# Nanobody design against a bacterial PqqD family chaperone

A phenylalanine surrounded by acidic helix residues is the most distinctive feature of the site examined here, on a bacterial PqqD family peptide modification chaperone. Every structure and binding effect described below is predicted by computation, not measured.

Target sequence: MGKLTRNPSVNWRVETHREERALEALLDPEREGEDLETGTVGTVTLLSDGVMHQLNLMGGEIWKLCDGSLDRNGILDSLMQTFEADRQTVKEDLDEFLSDMIRRGLMHEGK

Starting nanobody: QVQLQESGGGLVQAGGSLRLSCAASGNVNIRRRMGWYRQAPGKEREFVAAITGGFELEYADSVKGRFTISRDNAKNTVYLQMNSLKPEDTAVYYCASYNERYWGQGTQVTVSS

This is the structural model for those sequences.
Amino acid sequence: MGKLTRNPSVNWRVETHREERALEALLDPEREGEDLETGTVGTVTLLSDGVMHQLNLMGGEIWKLCDGSLDRNGILDSLMQTFEADRQTVKEDLDEFLSDMIRRGLMHEGK
Amino acid sequence: QVQLQESGGGLVQAGGSLRLSCAASGNVNIRRRMGWYRQAPGKEREFVAAITGGFELEYADSVKGRFTISRDNAKNTVYLQMNSLKPEDTAVYYCASYNERYWGQGTQVTVSS
Repeated sequence: MGKLTRNPSVNWRVETHREERALEALLDPEREGEDLETGTVGTVTLLSDGVMHQLNLMGGEIWKLCDGSLDRNGILDSLMQTFEADRQTVKEDLDEFLSDMIRRGLMHEGK
Repeated sequence: QVQLQESGGGLVQAGGSLRLSCAASGNVNIRRRMGWYRQAPGKEREFVAAITGGFELEYADSVKGRFTISRDNAKNTVYLQMNSLKPEDTAVYYCASYNERYWGQGTQVTVSS
């Protein structure tokens, strides 16, 4: 089970105001707003080869967790502690996301 | 036969909003990169927005801040919320799958001034 590490040549930043809003929306059980878009608002911005990519709240958390300390199961476990979502759905999304990021050279999965 | 089916287009006044839907058949993996493209009469097809793994979002500069891409795994559907529409957004909008192997038939969006 390989550990996931961000490619250190990729610059990134947290969009703190957007992240705060996304977290407030996530934790508000009374929201009936059309604007509860934890999945649709970019909270982390990646800069690679002059291209900007945005990750939403959960994607940003995954990116932060990829510091070389966790394998895929460790990342999944951490997400389940933060987000109330179906574990199998998150696992399938995580696996495709990580595979895509590795294919693009934005992350490395060890041995 | 139809792998991707767009809907939600129509005629709208400038400044208005529309929400496009892209329903995917079961053999299309919407967890991979899914995108929206558009083509205005006499122009090349251009990229609008994409979502990858449910976590990564991409937008063309011309639509940033106005358009939002999203996904609903349970419905196997990708959405494009279009706000603050302008006449220059008038086009046929297409949904496309990973590697652009599958394309929908397109849905017409017309923004009147």

Numbering is sequential along each chain and follows no antibody scheme. Each round applies one or two swaps to the reference, meaning the best design so far, and is judged against it.

## Round 1: R31F and L57F

With R31F in CDR1 and L57F in CDR2, the design is inferior to the starting nanobody by the score. Aromatic rings replace a positive charge and an aliphatic side chain. Neither design can be placed reliably on the target, so no contact explains the loss.

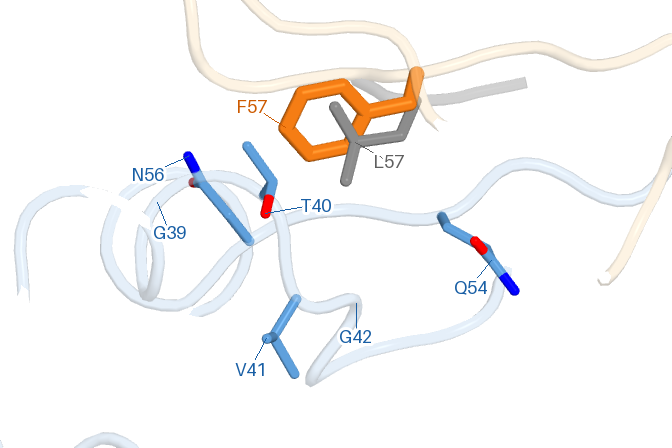
The binder's L57F swap is shown with the old side chain in gray, the new one in orange, and target residues including Thr40, Val41 and Gln54 in blue. In every panel, a dashed line is a polar contact in that particular model; some don't hold up in repeat predictions, and the text doesn't count them.

## Round 2: L57F

On its own, L57F leaves the score about level, and the reference stands. The pose is still uncertain, but the result suggests that the loss in round 1 comes from R31F or from the combination.

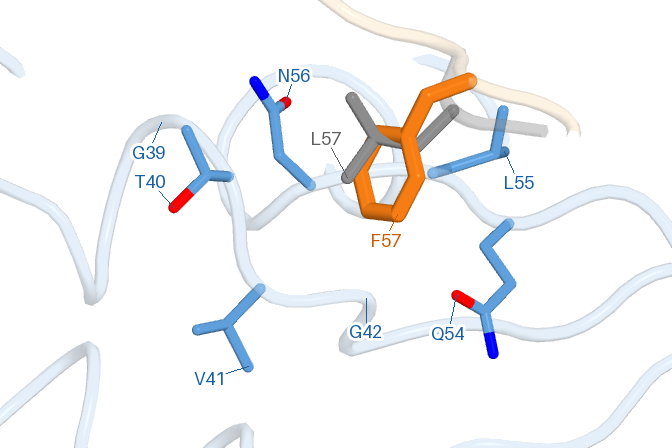
Binder swap L57F appears with target Val41, Gln54 and Leu55.

## Round 3: G53K and L57I

The CDR2 pair G53K and L57I proves inferior by the score. A flexible glycine gains a long, charged side chain, and isoleucine brings branching closer to the backbone. Without a dependable pose, the cause stays open.

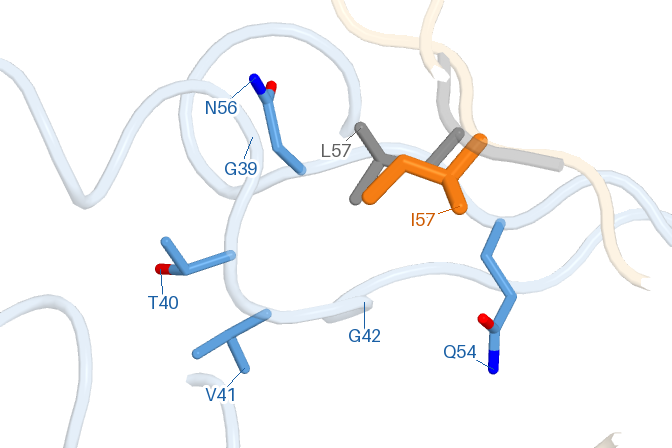
Binder swap L57I is drawn with target Thr40, Val41 and Gln54.

## Round 4: R31F and R32T

Combining R31F and R32T gives a design that the score rates inferior. CDR1 loses two positive charges, which could matter against an acidic target, but there are no reliable contacts to confirm this.

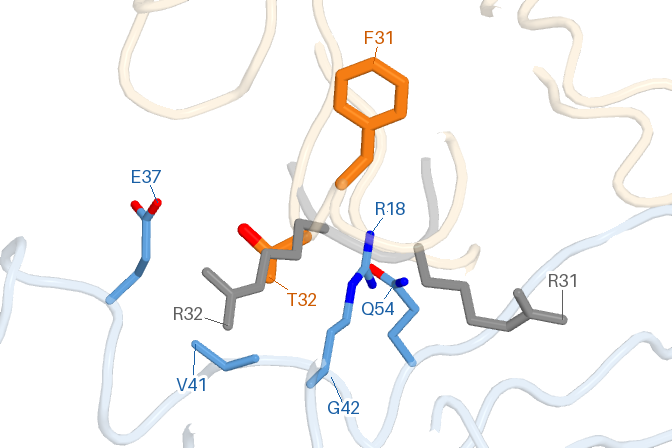
R31F and R32T are shown with target Arg18, Glu37 and Val41, with the old binder laid onto the new pose.

## Round 5: F55Y and Y59I

F55Y with Y59I is inferior to the reference by the score. CDR2 gains a hydroxyl at one position and loses an aromatic ring at another. The binder's placement is too uncertain to show which matters.

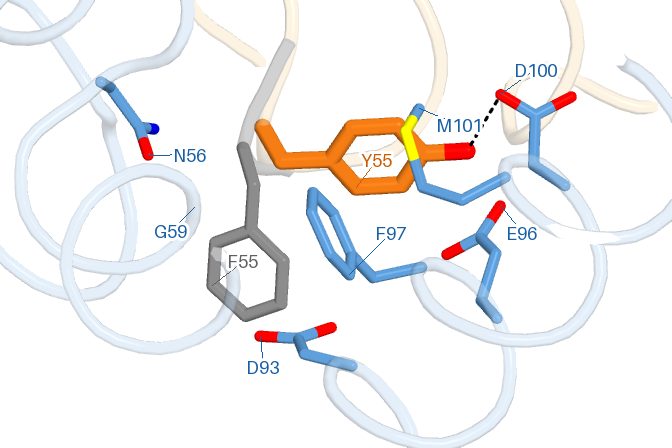
Binder swap F55Y appears with target Asn56, Phe97 and Asp100.

## Round 6: F55W

The single swap F55W is inferior by the score. Binder position 55 apparently suits the larger indole ring less well than a phenyl ring, although no trustworthy pose shows why.

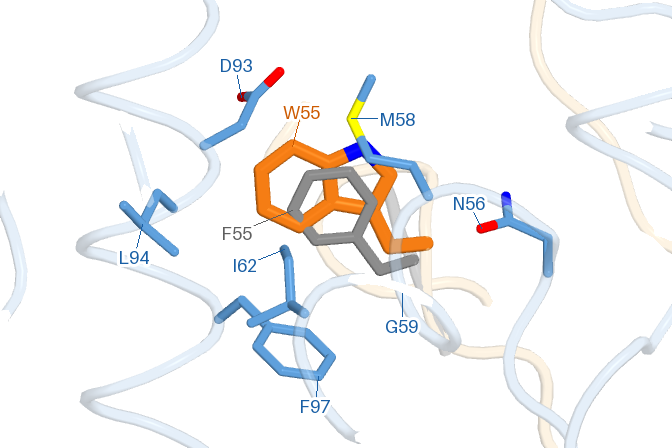
Target Met58, Ile62 and Phe97 are drawn around binder swap F55W.

## Round 7: R31K and L57I

For R31K with L57I, the score is inferior, and the starting nanobody remains the reference. Both swaps are conservative, one keeping a positive charge and the other a hydrophobic side chain. The unresolved pose leaves the loss unexplained.

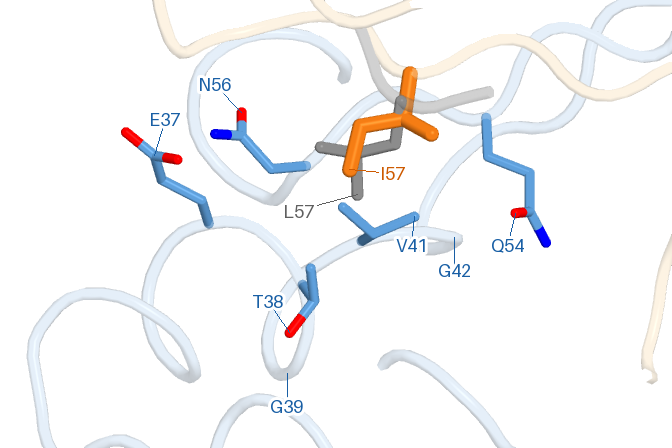
Binder swap L57I is shown with target Glu37, Val41 and Gln54.

## Round 8: R32K and T52V

R32K in CDR1 and T52V in CDR2 yield a design that is superior by the score and becomes the reference. The binder now has a credible pose. Its Lys32 lies against target Glu96 and forms a salt bridge with it, while its Val52 only grazes target Phe97 and Asp100.

Lysine complements the acidic helix, and valine removes a hydroxyl that may be costly to bury. Either could contribute, since neither is tested alone.

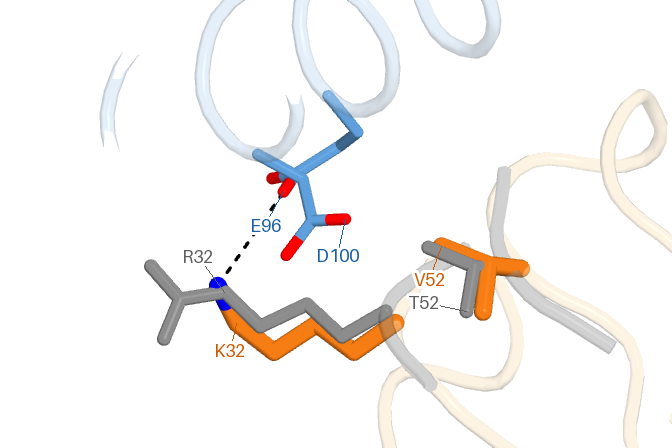
Binder swaps R32K and T52V appear with target Glu96 and Asp100.

## Round 9: G54N and F55Y

G54N with F55Y scores about the same as the reference and is not kept. Binder Asn54 retains glycine's backbone hydrogen bond to target Asn56 and adds packing and a hydrogen bond with target Asp93. Binder Phe55 rests against target Met58, Gly59, Ile62, Asp93 and Phe97. Tyrosine keeps the backbone pairing with target Asn56 but lies against target Glu96, Phe97 and Asp100, hydrogen bonding to the last.

The pose shifts, adding contacts with target Val51 and His53, while binder Arg31 loses its salt bridge to target Glu92 and its packing on that helix. The gains and losses plausibly cancel.

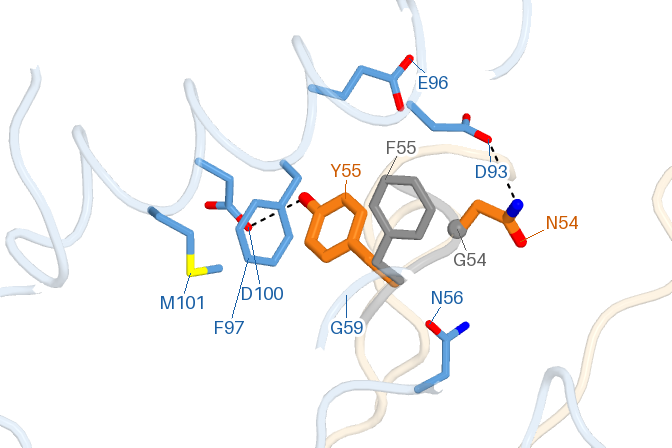
Binder swaps F55Y and G54N are drawn with target Asn56, Asp93, Phe97 and Asp100.

## Round 10: F55V and E56D

F55V and E56D together are far superior by the score, and both carry forward. Binder Val55 keeps the backbone pairing with target Asn56 and nestles against that residue, Met58, Gly59 and Phe97, giving up the ring's reach to target Ile62 and Asp93. Binder Asp56 loses glutamate's salt bridge to target Arg104. It preserves the hydrogen bond to target His53 and contact with Leu55, and adds packing against His53 and Phe97.

Nearby, binder Glu58 gains a hydrogen bond to target His53 but, like binder Asp56, sits close to the negative target Asp100. Binder Leu57 loses touch with target Val41. The two shorter side chains may let CDR2 seat more closely, though their separate shares are unknown.

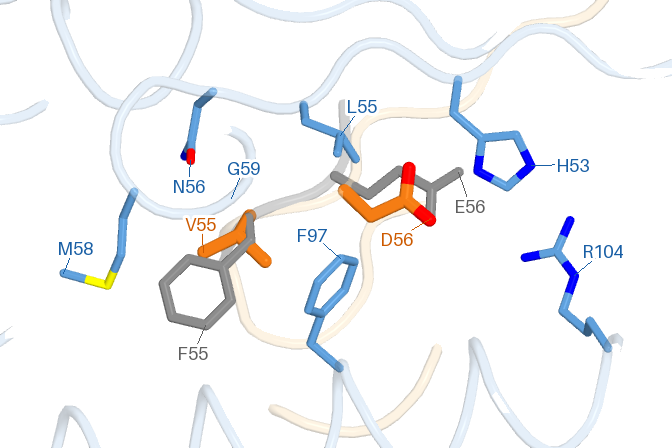
Binder swaps F55V and E56D are shown with target His53, Leu55, Asn56, Phe97 and Arg104.

## Round 11: E58Q

E58Q alone is superior by the score and sets a new reference. Binder Glu58 has a salt bridge to target Arg104 and a hydrogen bond to target His53, at the price of a like charge beside target Asp100. Glutamine hydrogen bonds to both Asp100 and Arg104, and rests against target Val51 and His53.

Binder Tyr59 also gains backbone pairing and packing with target Met52, while binder Arg31 loses its packing against target Glu92. The likely benefit is that a neutral amide, able to donate and accept hydrogen bonds, serves two opposite charges without repelling either.

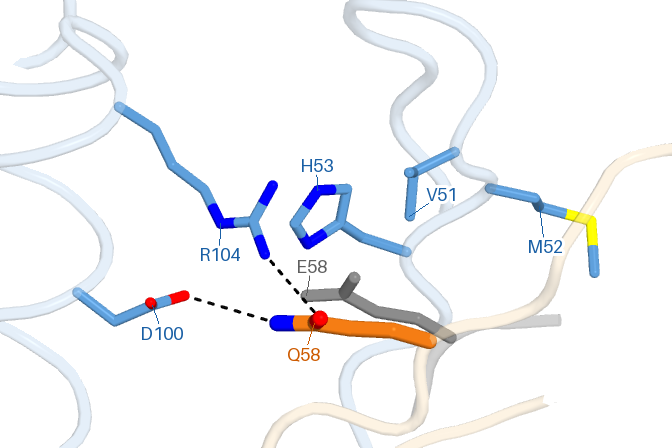
Binder swap E58Q appears with target Val51, His53, Asp100 and Arg104.

## Round 12: L57V and Y59N

The score places L57V with Y59N as inferior to the reference. Both positions keep their backbone hydrogen bonds to the target strand. However, valine loses leucine's packing against target Thr40 and Gln54, and asparagine loses tyrosine's against target Met52 and Gln54. Binder Gln58 also drops its bond to target Arg104, while binder Arg33 gains one to target Glu96. Side-chain cover over the strand appears to add something that backbone pairing alone does not.

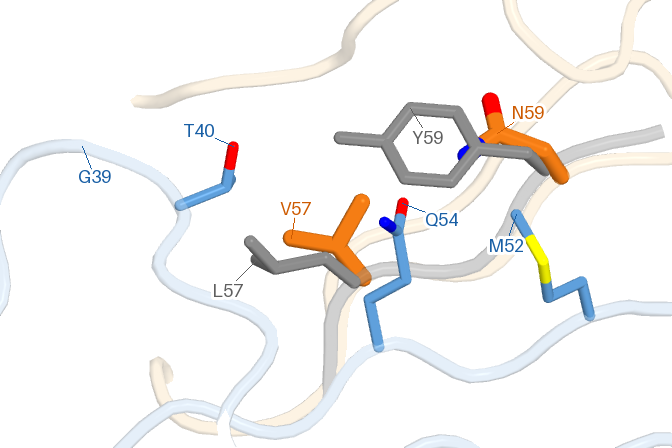
Binder swaps L57V and Y59N are drawn with target Thr40, Met52 and Gln54.

## Round 13: G53E and Y59I

Introducing G53E and Y59I makes the design inferior by the score. Binder Gly53 only brushes target Asp93 and Glu96, and glutamate brings a negative charge near Asp93 with hardly any contact. Binder Ile59 holds on to target Met52 but lacks tyrosine's contact with target Gln54.

Packing changes elsewhere are mixed, and include binder Val55 parting from target Met58. Charge repulsion and reduced strand cover are both plausible causes.

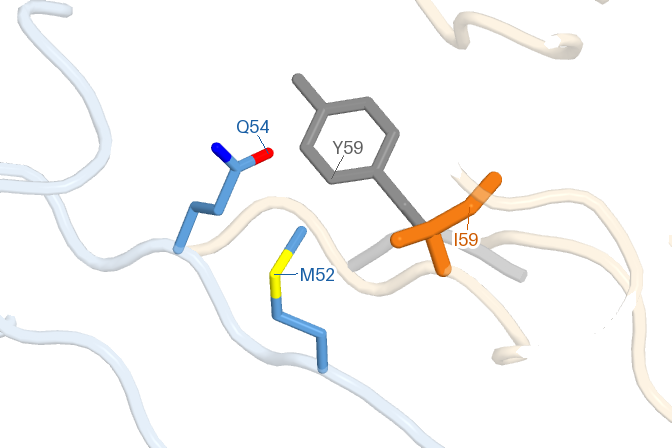
Binder swap Y59I is shown with target Met52 and Gln54.

## Round 14: R31K and G53H

R31K paired with G53H is far inferior by the score. Binder Arg31 forms a salt bridge with target Asp93, lies against target Thr89 and hydrogen bonds to its backbone. Lysine makes no lasting contact, which suggests that arginine's reach and broad guanidinium group matter beyond charge.

Binder His53 gains a hydrogen bond to target Asp93 and touches target Glu96, but binder Val52 and Val55 each lose some packing. Crowding within CDR2 may therefore share the blame.

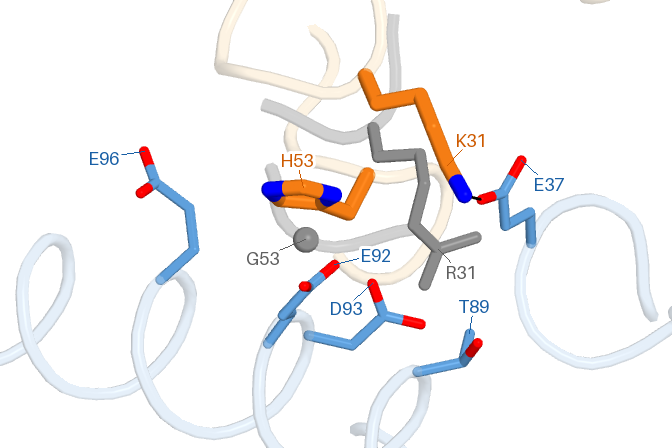
Binder swaps R31K and G53H appear with target Thr89, Asp93 and Glu96.

## Round 15: G54N and Y98G

With G54N in CDR2 and Y98G in CDR3, the design is superior by the score and takes over as the reference. Direct contacts do not explain this. Binder position 54 keeps the same backbone bond to target Asn56, and position 98 has no persistent contact before or after.

Elsewhere, binder Asn99 gains a hydrogen bond to target Arg103 and binder Arg33 a backbone hydrogen bond to target Glu96, while binder Gln58 lets go of target Val51 and Arg104. An indirect adjustment of the loops is possible, but neither swap is isolated.

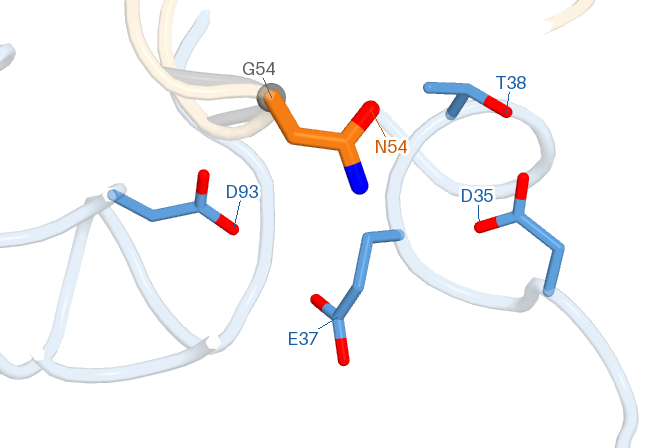
Binder swap G54N is drawn with target Asp35, Glu37, Thr38 and Asp93.

## Round 16: V52I and N54L

V52I and N54L produce a far inferior design by the score. The contacts offer no explanation: binder Ile52 meets target Glu96 and Asp100 as valine does, and binder Leu54 keeps the backbone bond to target Asn56. Extra hydrophobic bulk may fit poorly beside an acidic surface, or leucine may strain a turn that glycine and asparagine accommodate.

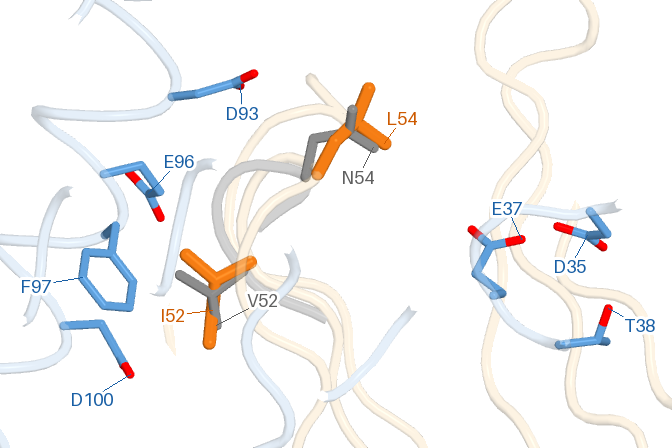
Binder swaps V52I and N54L are shown with target Glu37, Asp93, Glu96 and Asp100.

## Round 17: R31Y and L57K

After R31Y and L57K, the score is far inferior to that of the reference. Binder Tyr31 trades arginine's salt bridge with target Asp93 for packing against target Glu96, and binder Lys32 and Arg33 lose their bonds to that glutamate. Binder Lys57 keeps the backbone pairing with target Gln54 but loses leucine's hydrophobic contact with target Val41. Disturbing the helix and loop contacts at once may explain the size of the drop.

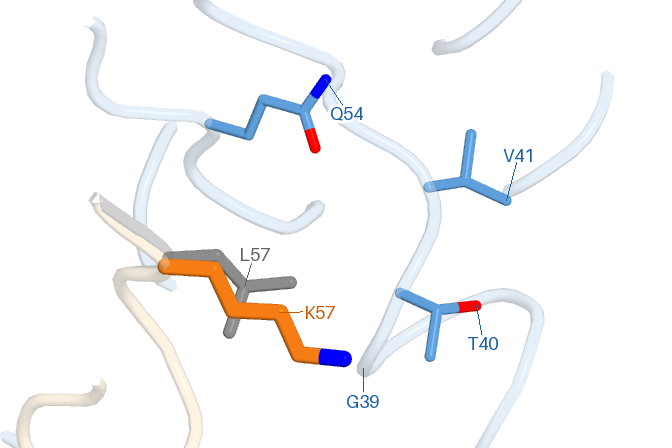
Binder swap L57K appears with target Thr40, Val41 and Gln54.

## Round 18: K32G and N54A

K32G with N54A is roughly equivalent by the score, so the reference is retained. Binder Gly32 gives up lysine's salt bridge and scarcely reaches target Glu96. Binder Ala54 keeps the backbone bond to target Asn56 and adds contact with target Glu37.

Binder Arg33 loses its bond to target Glu96, but binder Asn29 gains one. Target Arg104 picks up packing from binder Arg33 and a salt bridge from binder Glu100. These new contacts may compensate for the missing lysine.

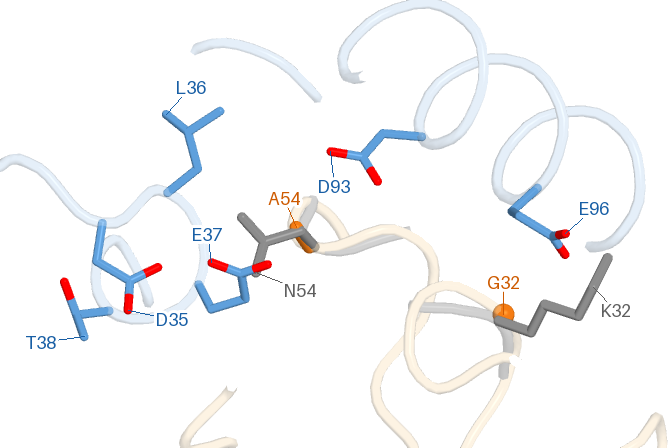
Binder swaps N54A and K32G are drawn with target Glu37, Asp93 and Glu96.

## The final design

The best design is the one from round 15, which is far superior to the start by the score and has a confidently predicted interface. It carries R32K, T52V, G54N, F55V, E56D, E58Q and Y98G.

Final sequence: QVQLQESGGGLVQAGGSLRLSCAASGNVNIRKRMGWYRQAPGKEREFVAAIVGNVDLQYADSVKGRFTISRDNAKNTVYLQMNSLKPEDTAVYYCASGNERYWGQGTQVTVSS

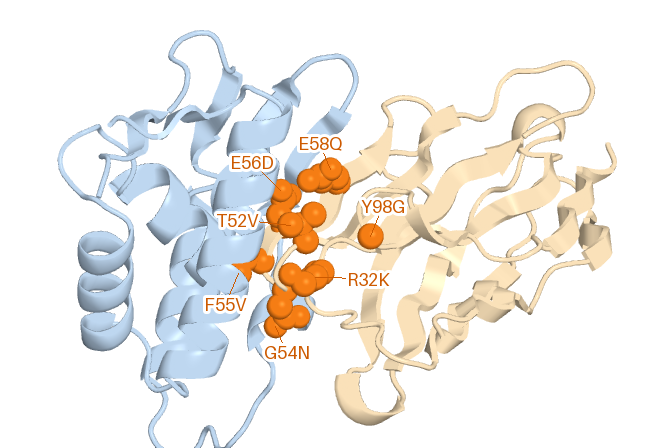
The whole final complex is shown with the target in pale blue, the binder in pale orange, and side chains that differ from the start as orange spheres.

## What this target wants from a binder

The predictions favor a CDR2 that runs along the target's strand and its flanking loops. Binder Val55, Leu57, Tyr59 and framework Asp61 pair backbone to backbone with target Asn56, Gln54, Met52 and Gly50, respectively. The preferred side chains are a compact valine at binder position 55 together with a short aspartate at 56, both against target Phe97, with a hydrophobic leucine at 57 and an aromatic tyrosine at 59. The cleanest evidence supports a neutral amide over an acid at binder position 58, beside target Asp100.

On the acidic helix, the predictions favor a basic CDR1, with binder Arg31, Lys32 and Arg33 forming salt bridges to target Asp93, Glu96 and Asp100. Every design that replaces Arg31 is inferior, whereas Lys32 appears dispensable when other contacts compensate. Binder Val52 adds packing on this helix, and binder Asn99 bonds to target Arg103.

The predictions argue against tryptophan at binder position 55. Less firmly, because the evidence comes from paired swaps, they also disfavor large or charged replacements for binder Gly53, added hydrophobic bulk at 52 and 54 together, and side chains at 57 and 59 that give up packing on the target.